Mutating a minibinder against a Bacillales alpha/beta hydrolase-fold protein

The starting design was an 86-residue minibinder that laid one strand alongside a strand of its target and rested a helix against a target helix. The target was an alpha/beta hydrolase-fold protein from Bacillales, possibly a single domain of it. All structures here were generated by models, and the effects on binding were predicted from those structures rather than measured.

Target sequence: MPLWGGYGALKCALSKPEQYGVCCAFSPACLFLKEYLDKAVFGEQLKGDFKAIFGDSLEPNADDEILELAKKANNQPVKPKIYTACGSDDHLQKFNVRFSHEMKKLDFGFTYEEWTGDHDWYFFNEALKKALERSL

Starting binder sequence: NEEDERQFTEMLEQAKKYAKERNPNAELVFKRHVRPFTAAAALFGEEEDEDDEAMMFSFRAIFRYKDKDGNPKYVIIEFPVPAPPQ

Here is the predicted structure of the unmutated complex.
């Protein structure tokens, strides 16, 4: 599972809210990055990659946590619209639901939608159509 | 792979249509696979042995549009490499 599938876009948009008016992330992973790094079992290559990025302690900065970036952006007058979607059959579903509950505590144009599906082109094509219809 | 690239291309053609219906100035300005972590990781290929499962790419597209005040803004879209359906 790619760690940044959607994560990177969320980070970009929340870090640069005056440039990104809309962010659409489908099946995003690493929405709770510290928790993932603490609990995951990694192969040696992936562990090395993470240590190169986060240091030997695997301790991400606050700027690497999407929810922390959202809290910071929430205090600004200009914020991106955020659209996320995840399939109900997707193993990431529980993290996306938890993220949606946290985002709804903030004052964002935030939408989370969920329907039957998983990580596939059919789901992502439907998500794209919905995201653009709702956000643009 | 070739099927993923075909699917992404078709998806982006639909996305251009949807975006222009909502905002006639919308324009696709970026598309590519995005690797994790760093720009350096994005530049190197994934010709790794079978033990290197972590280097899967994501798909990203960026549209430029004008907001209601005429200011240029961007839509960034990203999702992980889909599981093979076929």
């Amino acid at each position: 599972m790619p760690l940044w599938g959607g994560y990177g876009a969320l980070k970009c948009a929340l870090s640069k809210p005056e440039q990104y008016g809309v962010c659409c992330a489908f099946s995003p992973a690493c929405l709770f990055l510290k928790e993932y790094l603490d609990k995951a079992v990694f192969g040696e290559q992936l562990k090395g990659d993470f240590k190169a990025i986060f240091g030997d302690s695997l301790e991400p900065n606050a700027d690497d946590e999407i929810l922390e970036l959202a809290k910071k952006a929430n205090n600004q007058p200009v914020k991106p619209k955020i659209y996320t979607a995840c399939g109900s059959d997707d193993h990431l579903q529980k993290f996306n639901v938890r993220f949606s509950h946290e985002m709804k505590k903030l004052d964002f144009g935030f939408t989370y939608e969920e329907w039957t599906g998983d990580h596939d082109w059919y789901f992502f094509n439907e998500a794209l159509k919905k995201a653009l219809e709702r956000s643009l | 792979n070739e099927e993923d690239e075909r699917q992404f291309t078709e998806m982006l053609e639909q996305a251009k249509k949807y975006a222009k219906e909502r905002n006639p100035n919308a324009e696709l300005v970026f598309k590519r696979h995005v690797r994790p972590f760093t720009a350096a990781a994005a530049l190197f290929g994934e010709e790794e042995d079978e033990d290197d499962e972590a280097m899967m790419f994501s798909f990203r597209a960026i549209f430029r549009y004008k907001d209601k005040d005429g200011n240029p803004k961007y839509v960034i879209i990203e999702f992980p490499v889909p599981a093979p359906p076929q």

The binder's fourth strand made backbone hydrogen bonds from Tyr74, Ile76 and Glu78 to the target stretch running from Gln19 to Phe26. Its first helix followed the target's Trp121, Phe124, Asn125, Leu128 and Leu132. Each round tested a mutation on the incumbent, the best design up to that point.

The first round tried Q7E in the binder's helix, where glutamine lay against the target's Trp121. No real change in binding was predicted, and Gln7 stayed. Glutamate only grazed the ring, and binder Asp4 lost its hydrogen bond to it, suggesting that neither contact was critical.

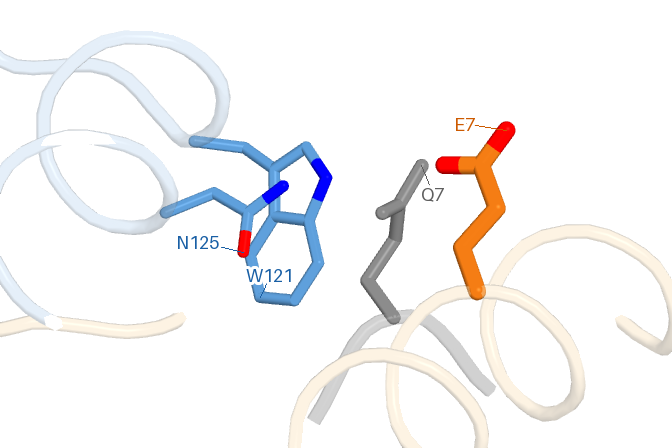
Q7E near target Trp121 and Asn125, with the old side chain gray, the new one orange and target residues blue. Here and below, any dashes link polar atoms that lie close in one sampled model; only those that persist from model to model count as bonds in the text.

R35K changed a binder loop arginine that had no stable contact with the target. It was predicted to be harmless but no improvement, and was set aside. Lysine kept the positive charge and likewise made no lasting contact.

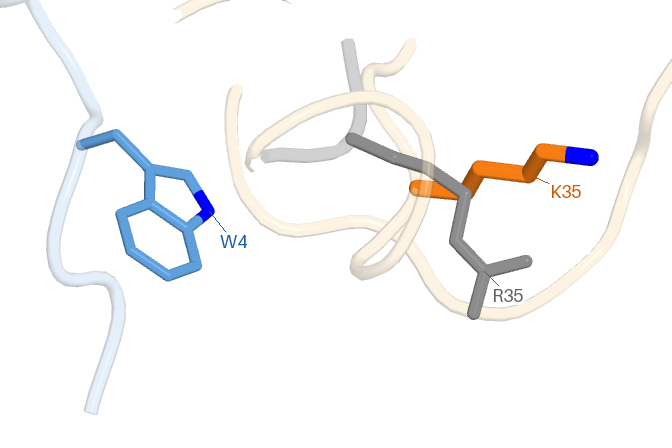
R35K, shown with target Trp4.

Next came E78P in the pairing strand. Binder Glu78 touched the target's Gly6 and Ala9, hydrogen-bonded to the Gly6 backbone, and paired through its own backbone with Cys24 and Phe26. The mutation was predicted to diminish binding severely and was dropped. No reliable pose emerged. Proline lacks an amide hydrogen and restricts the backbone, so it probably disrupted the pairing while also removing the glutamate's polar contact.

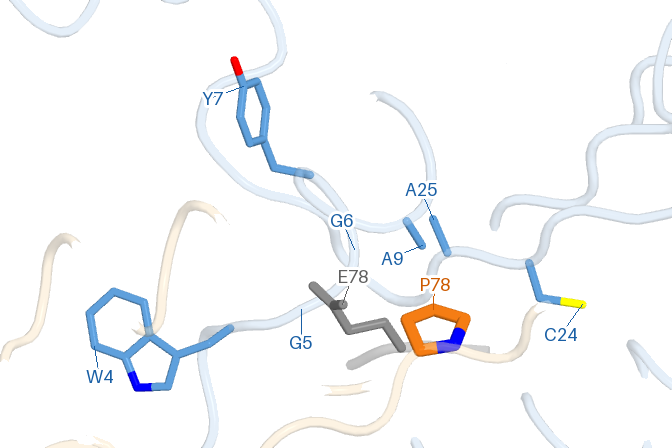
E78P among target residues including Gly6, Ala9 and Cys24.

A15N replaced a small binder helix residue that rested on target Leu128. This was computed to be unfavorable, so alanine remained. Asparagine reached the target's Leu128 and Leu132 and hydrogen-bonded to the Lys129 backbone. The added contacts may not have paid for fitting a larger, polar group between the helices.

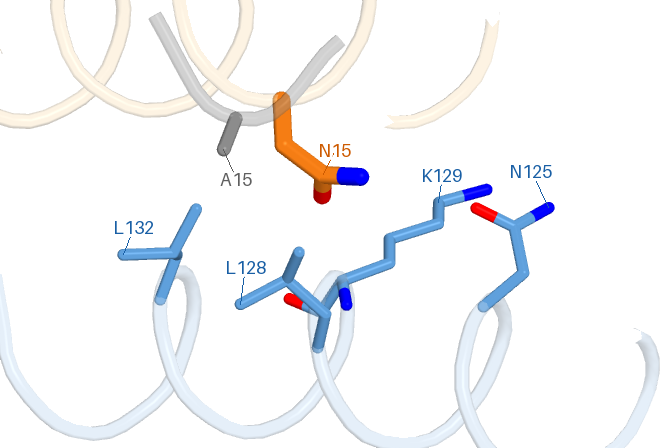
A15N beside target Leu128, Lys129 and Leu132.

In the binder's second strand, F37W enlarged a ring that sat against target Trp4. Predicted binding held about level, and the incumbent stood. Tryptophan merely brushed the target's Trp4, Asp49 and Ile53, apparently finding no snug site for its extra bulk.

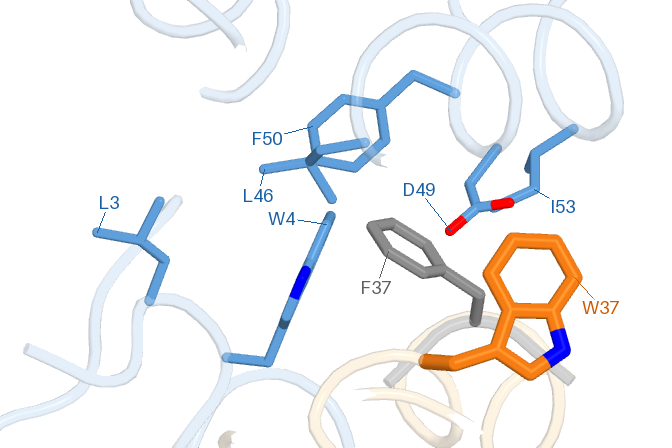
F37W with target Trp4, Asp49 and Ile53 among its surroundings.

F79W made the same substitution in the pairing strand, where binder Phe79 nestled among the target's Phe26, Trp121 and Phe124. It was predicted to be harmful and was discarded. Tryptophan kept those partners, but binder Tyr65 lost touch with target Leu136. The aromatic cluster may have suited a plain phenyl ring better than a larger, partly polar one.

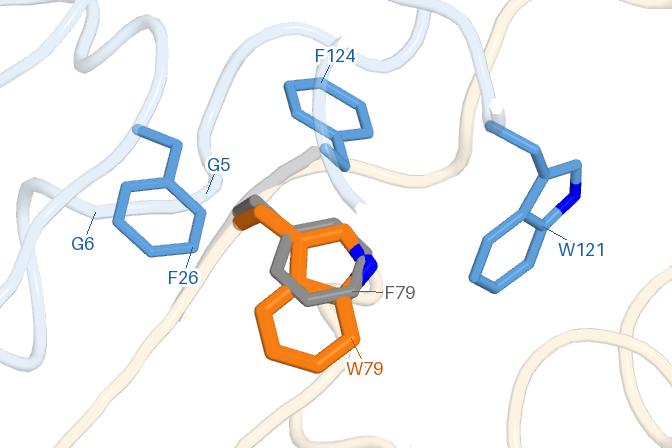
F79W amid target Phe26, Trp121 and Phe124.

M55K put a charge in the binder's third strand, at a methionine with no persistent target contact. The computed effect was neutral, and the mutation was not kept. Lysine also stayed clear of the target.

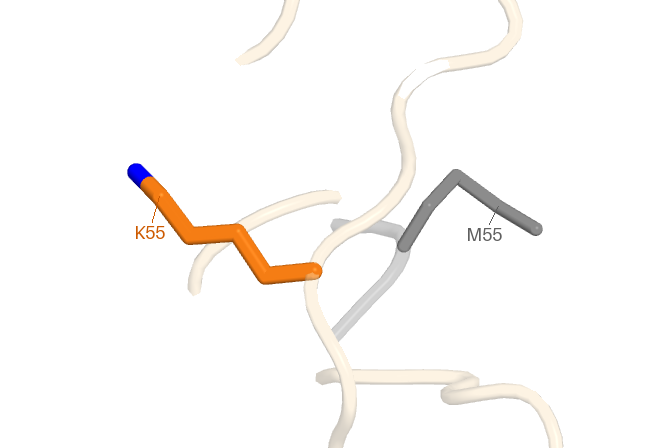
M55K, with the old binder overlaid on the new pose and no target residue near enough to draw.

Farther along that strand, S58P replaced a serine that just grazed target Gly5. Binding was predicted to stay much the same, so serine was retained. Proline settled against the target's Trp4 and Gly5, and the binder gained contacts around target Leu132 and Leu136 while loosening at Trp121 and Phe124. These changes may have canceled out.

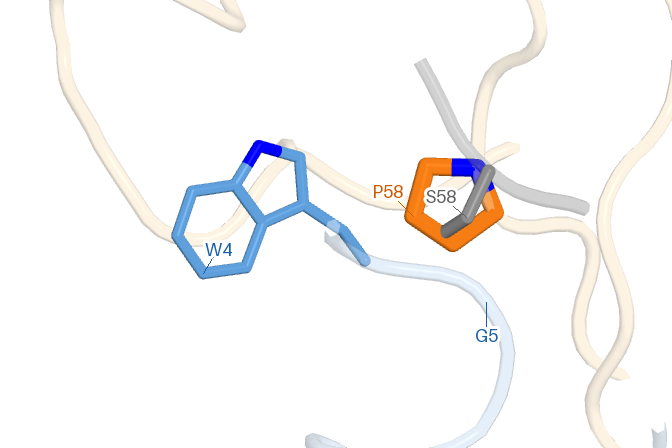
S58P next to target Trp4 and Gly5.

A54F added a ring where the binder's alanine had only skimmed target Leu46. It was computed to be neither favorable nor unfavorable and was left behind. The phenylalanine found no steady partner, so its hydrophobic surface seemed to go unused.

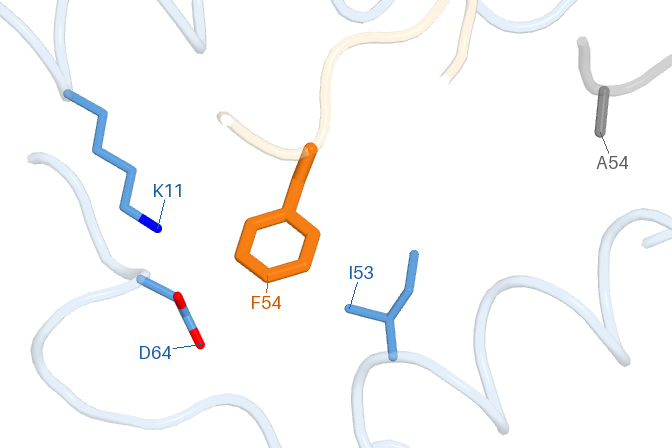
A54F with target Lys11, Ile53 and Asp64, the old binder overlaid on the new pose.

F79Y added a hydroxyl to the binder ring lying among target Phe26, Trp121 and Phe124. The prediction was for diminished binding, and Phe79 stayed. The pose shifted and tyrosine lost Trp121, as did binder Phe59, while the Asp4 hydrogen bond to it disappeared. As with tryptophan, added size and polarity appeared to fit this cluster poorly.

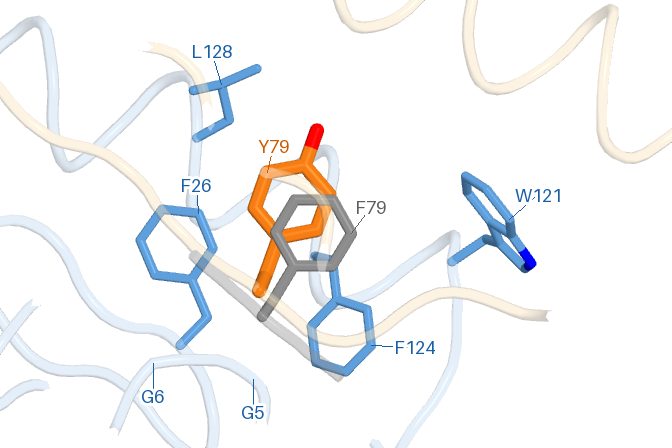
F79Y surrounded by target Phe26, Trp121, Phe124 and Leu128.

M11F changed the binder helix residue that lay across target Trp121, Phe124, Asn125 and Leu128. It was predicted to boost binding, and this design became the incumbent. Phenylalanine kept those contacts and also reached target Phe26, while binder Tyr18 took over from Ile77 against Leu128. A rigid ring probably filled this aromatic patch better than flexible methionine had.

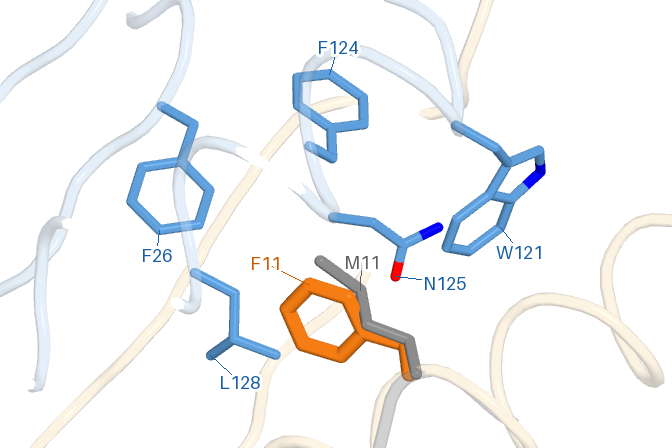
M11F facing target Phe26, Trp121, Phe124, Asn125 and Leu128.

On the Phe11 design, A15V altered the binder alanine resting on target Leu128. The mutation was predicted to be harmful and was rejected. Valine still touched Leu128, but the pose moved, pulling binder Phe11 off target Phe26 and breaking the hydrogen bond from binder Arg22 to target Glu133. Since polar and nonpolar replacements had both fared worse, limited room was the likely shared cause.

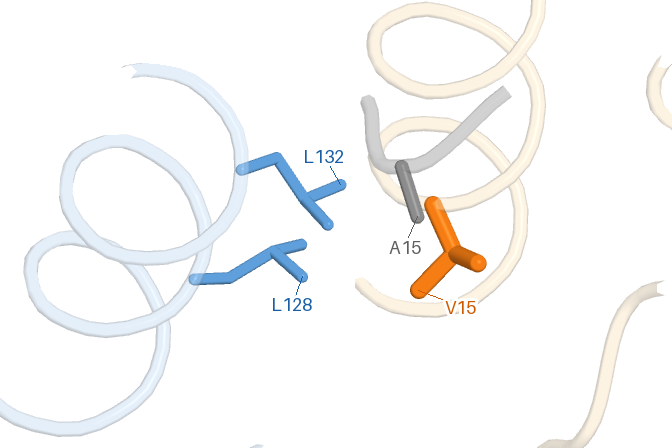
A15V alongside target Leu128 and Leu132.

E50P replaced a binder loop glutamate that made no regular contact with the target. Predicted binding was essentially unchanged, and the incumbent carried on. Proline made no contact either, and the loop seemed to tolerate it.

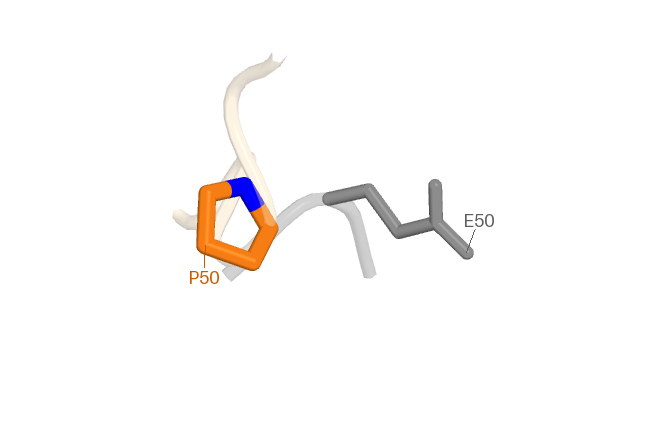
E50P, with the old binder superimposed on the new pose and no target residue within drawing range.

R22Q shortened a binder helix residue that leaned on target Glu133 and Leu136 and hydrogen-bonded to the Glu133 backbone. This was predicted to be harmless, though it offered no gain and was not adopted. Glutamine kept the packing without the hydrogen bond, which suggested that the bond contributed little.

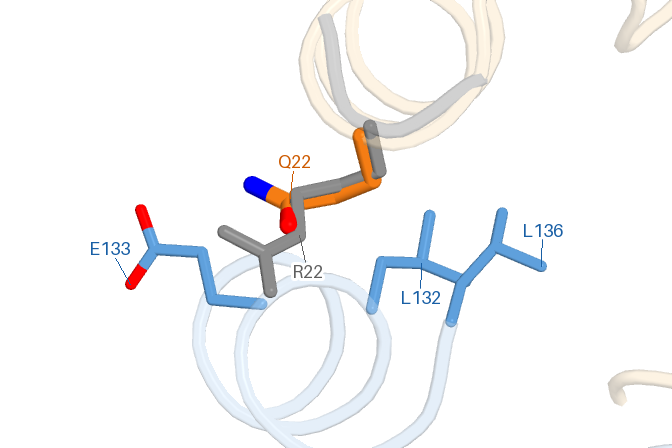
R22Q near target Leu132, Glu133 and Leu136.

P80A changed the pairing strand at a proline that, in the incumbent, touched target Gly5, Ser27 and Phe124. It was computed to be favorable and was carried forward with M11F. The pose shifted, and Ala80 made a backbone hydrogen bond to target His119. Binder Val34 and Ser58 came against target Leu3, with Ser58 bonding to its backbone, although Phe11 left target Phe124 and Pro82 left target Asp120 and Trp121. Removing the proline ring may have freed the strand and let the binder settle more closely.

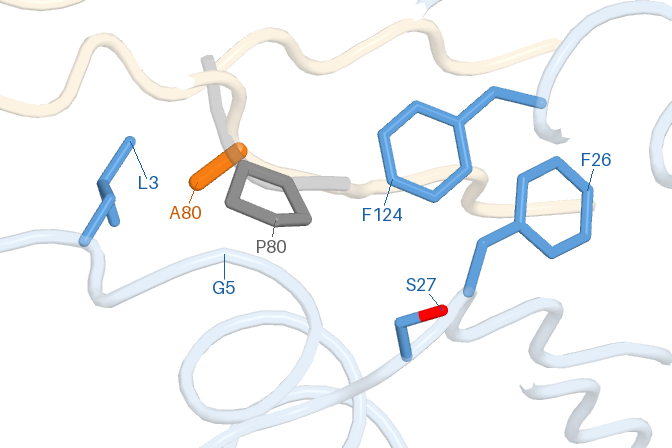
P80A with target Leu3, Gly5, Phe26, Ser27 and Phe124.

With both mutations in place, A39P replaced a second-strand binder alanine in glancing contact with target Leu46. It made no appreciable difference to predicted binding and was not retained. Proline sat more firmly on Leu46, but that contact apparently added little.

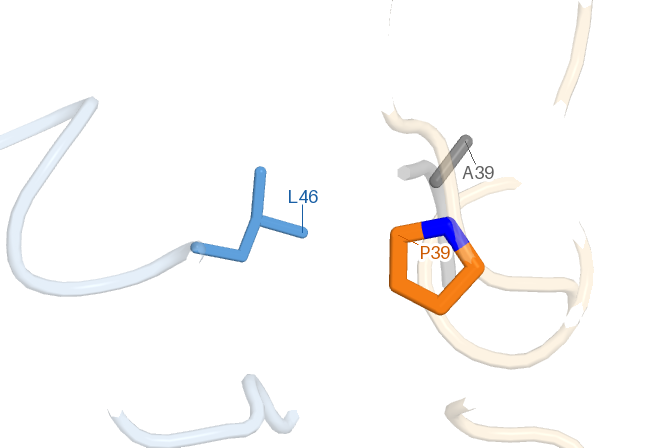
A39P beside target Leu46.

L43Y changed a binder loop leucine that lay against target Cys30 and Tyr36 in the incumbent. The computed outcome was about even, so leucine stayed. Tyrosine gave up those contacts and only brushed target Leu92. The contacts did not explain why that loss cost nothing.

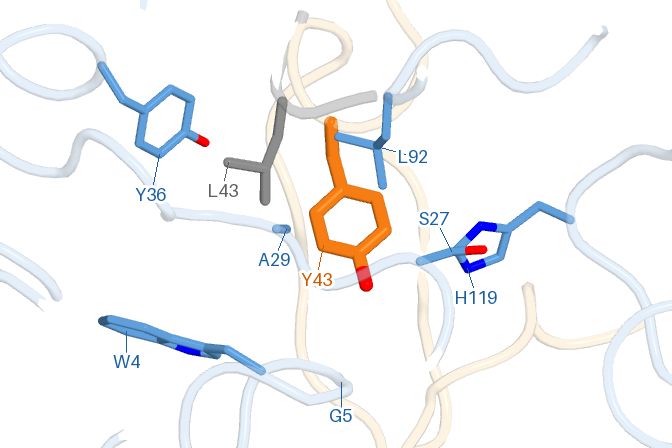
L43Y among target residues including Tyr36, Leu92 and His119.

The best design was M11F+P80A. It was predicted to bind far better than the start, and its interface was modelled with confidence.

Final binder sequence: NEEDERQFTEFLEQAKKYAKERNPNAELVFKRHVRPFTAAAALFGEEEDEDDEAMMFSFRAIFRYKDKDGNPKYVIIEFAVPAPPQ

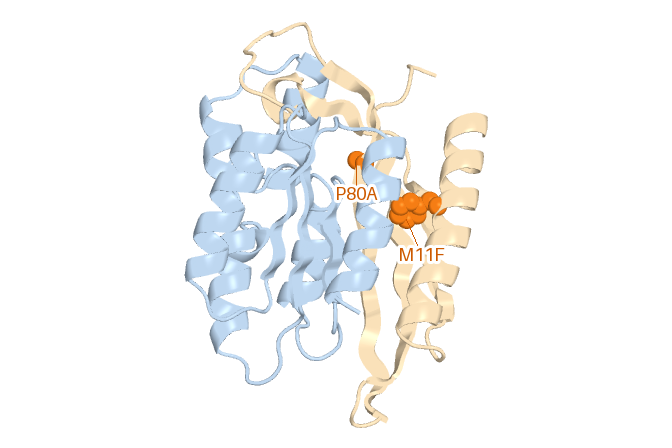
The whole final complex, with the target pale blue, the binder pale orange and the side chains that differ from the start as orange spheres.

For this target, the predictions favor a binder strand that pairs through Tyr74, Ile76 and Glu78 with the target's Gln19 to Phe26 stretch, with the glutamate also bonding to the backbone around target Gly6. They favor phenylalanine at binder positions 11 and 79, against the aromatic patch formed by target Phe26, Trp121 and Phe124. Small residues suit binder position 15, against target Leu128, and position 80, where alanine bonds through its backbone to target His119.

They argue against proline at binder positions 78 and 80, tryptophan or tyrosine at 79, and asparagine or valine at 15. The substitutions tried at peripheral and non-contacting positions left predicted binding about the same, so the strand pairing and the close fit at the aromatic patch deserve attention first.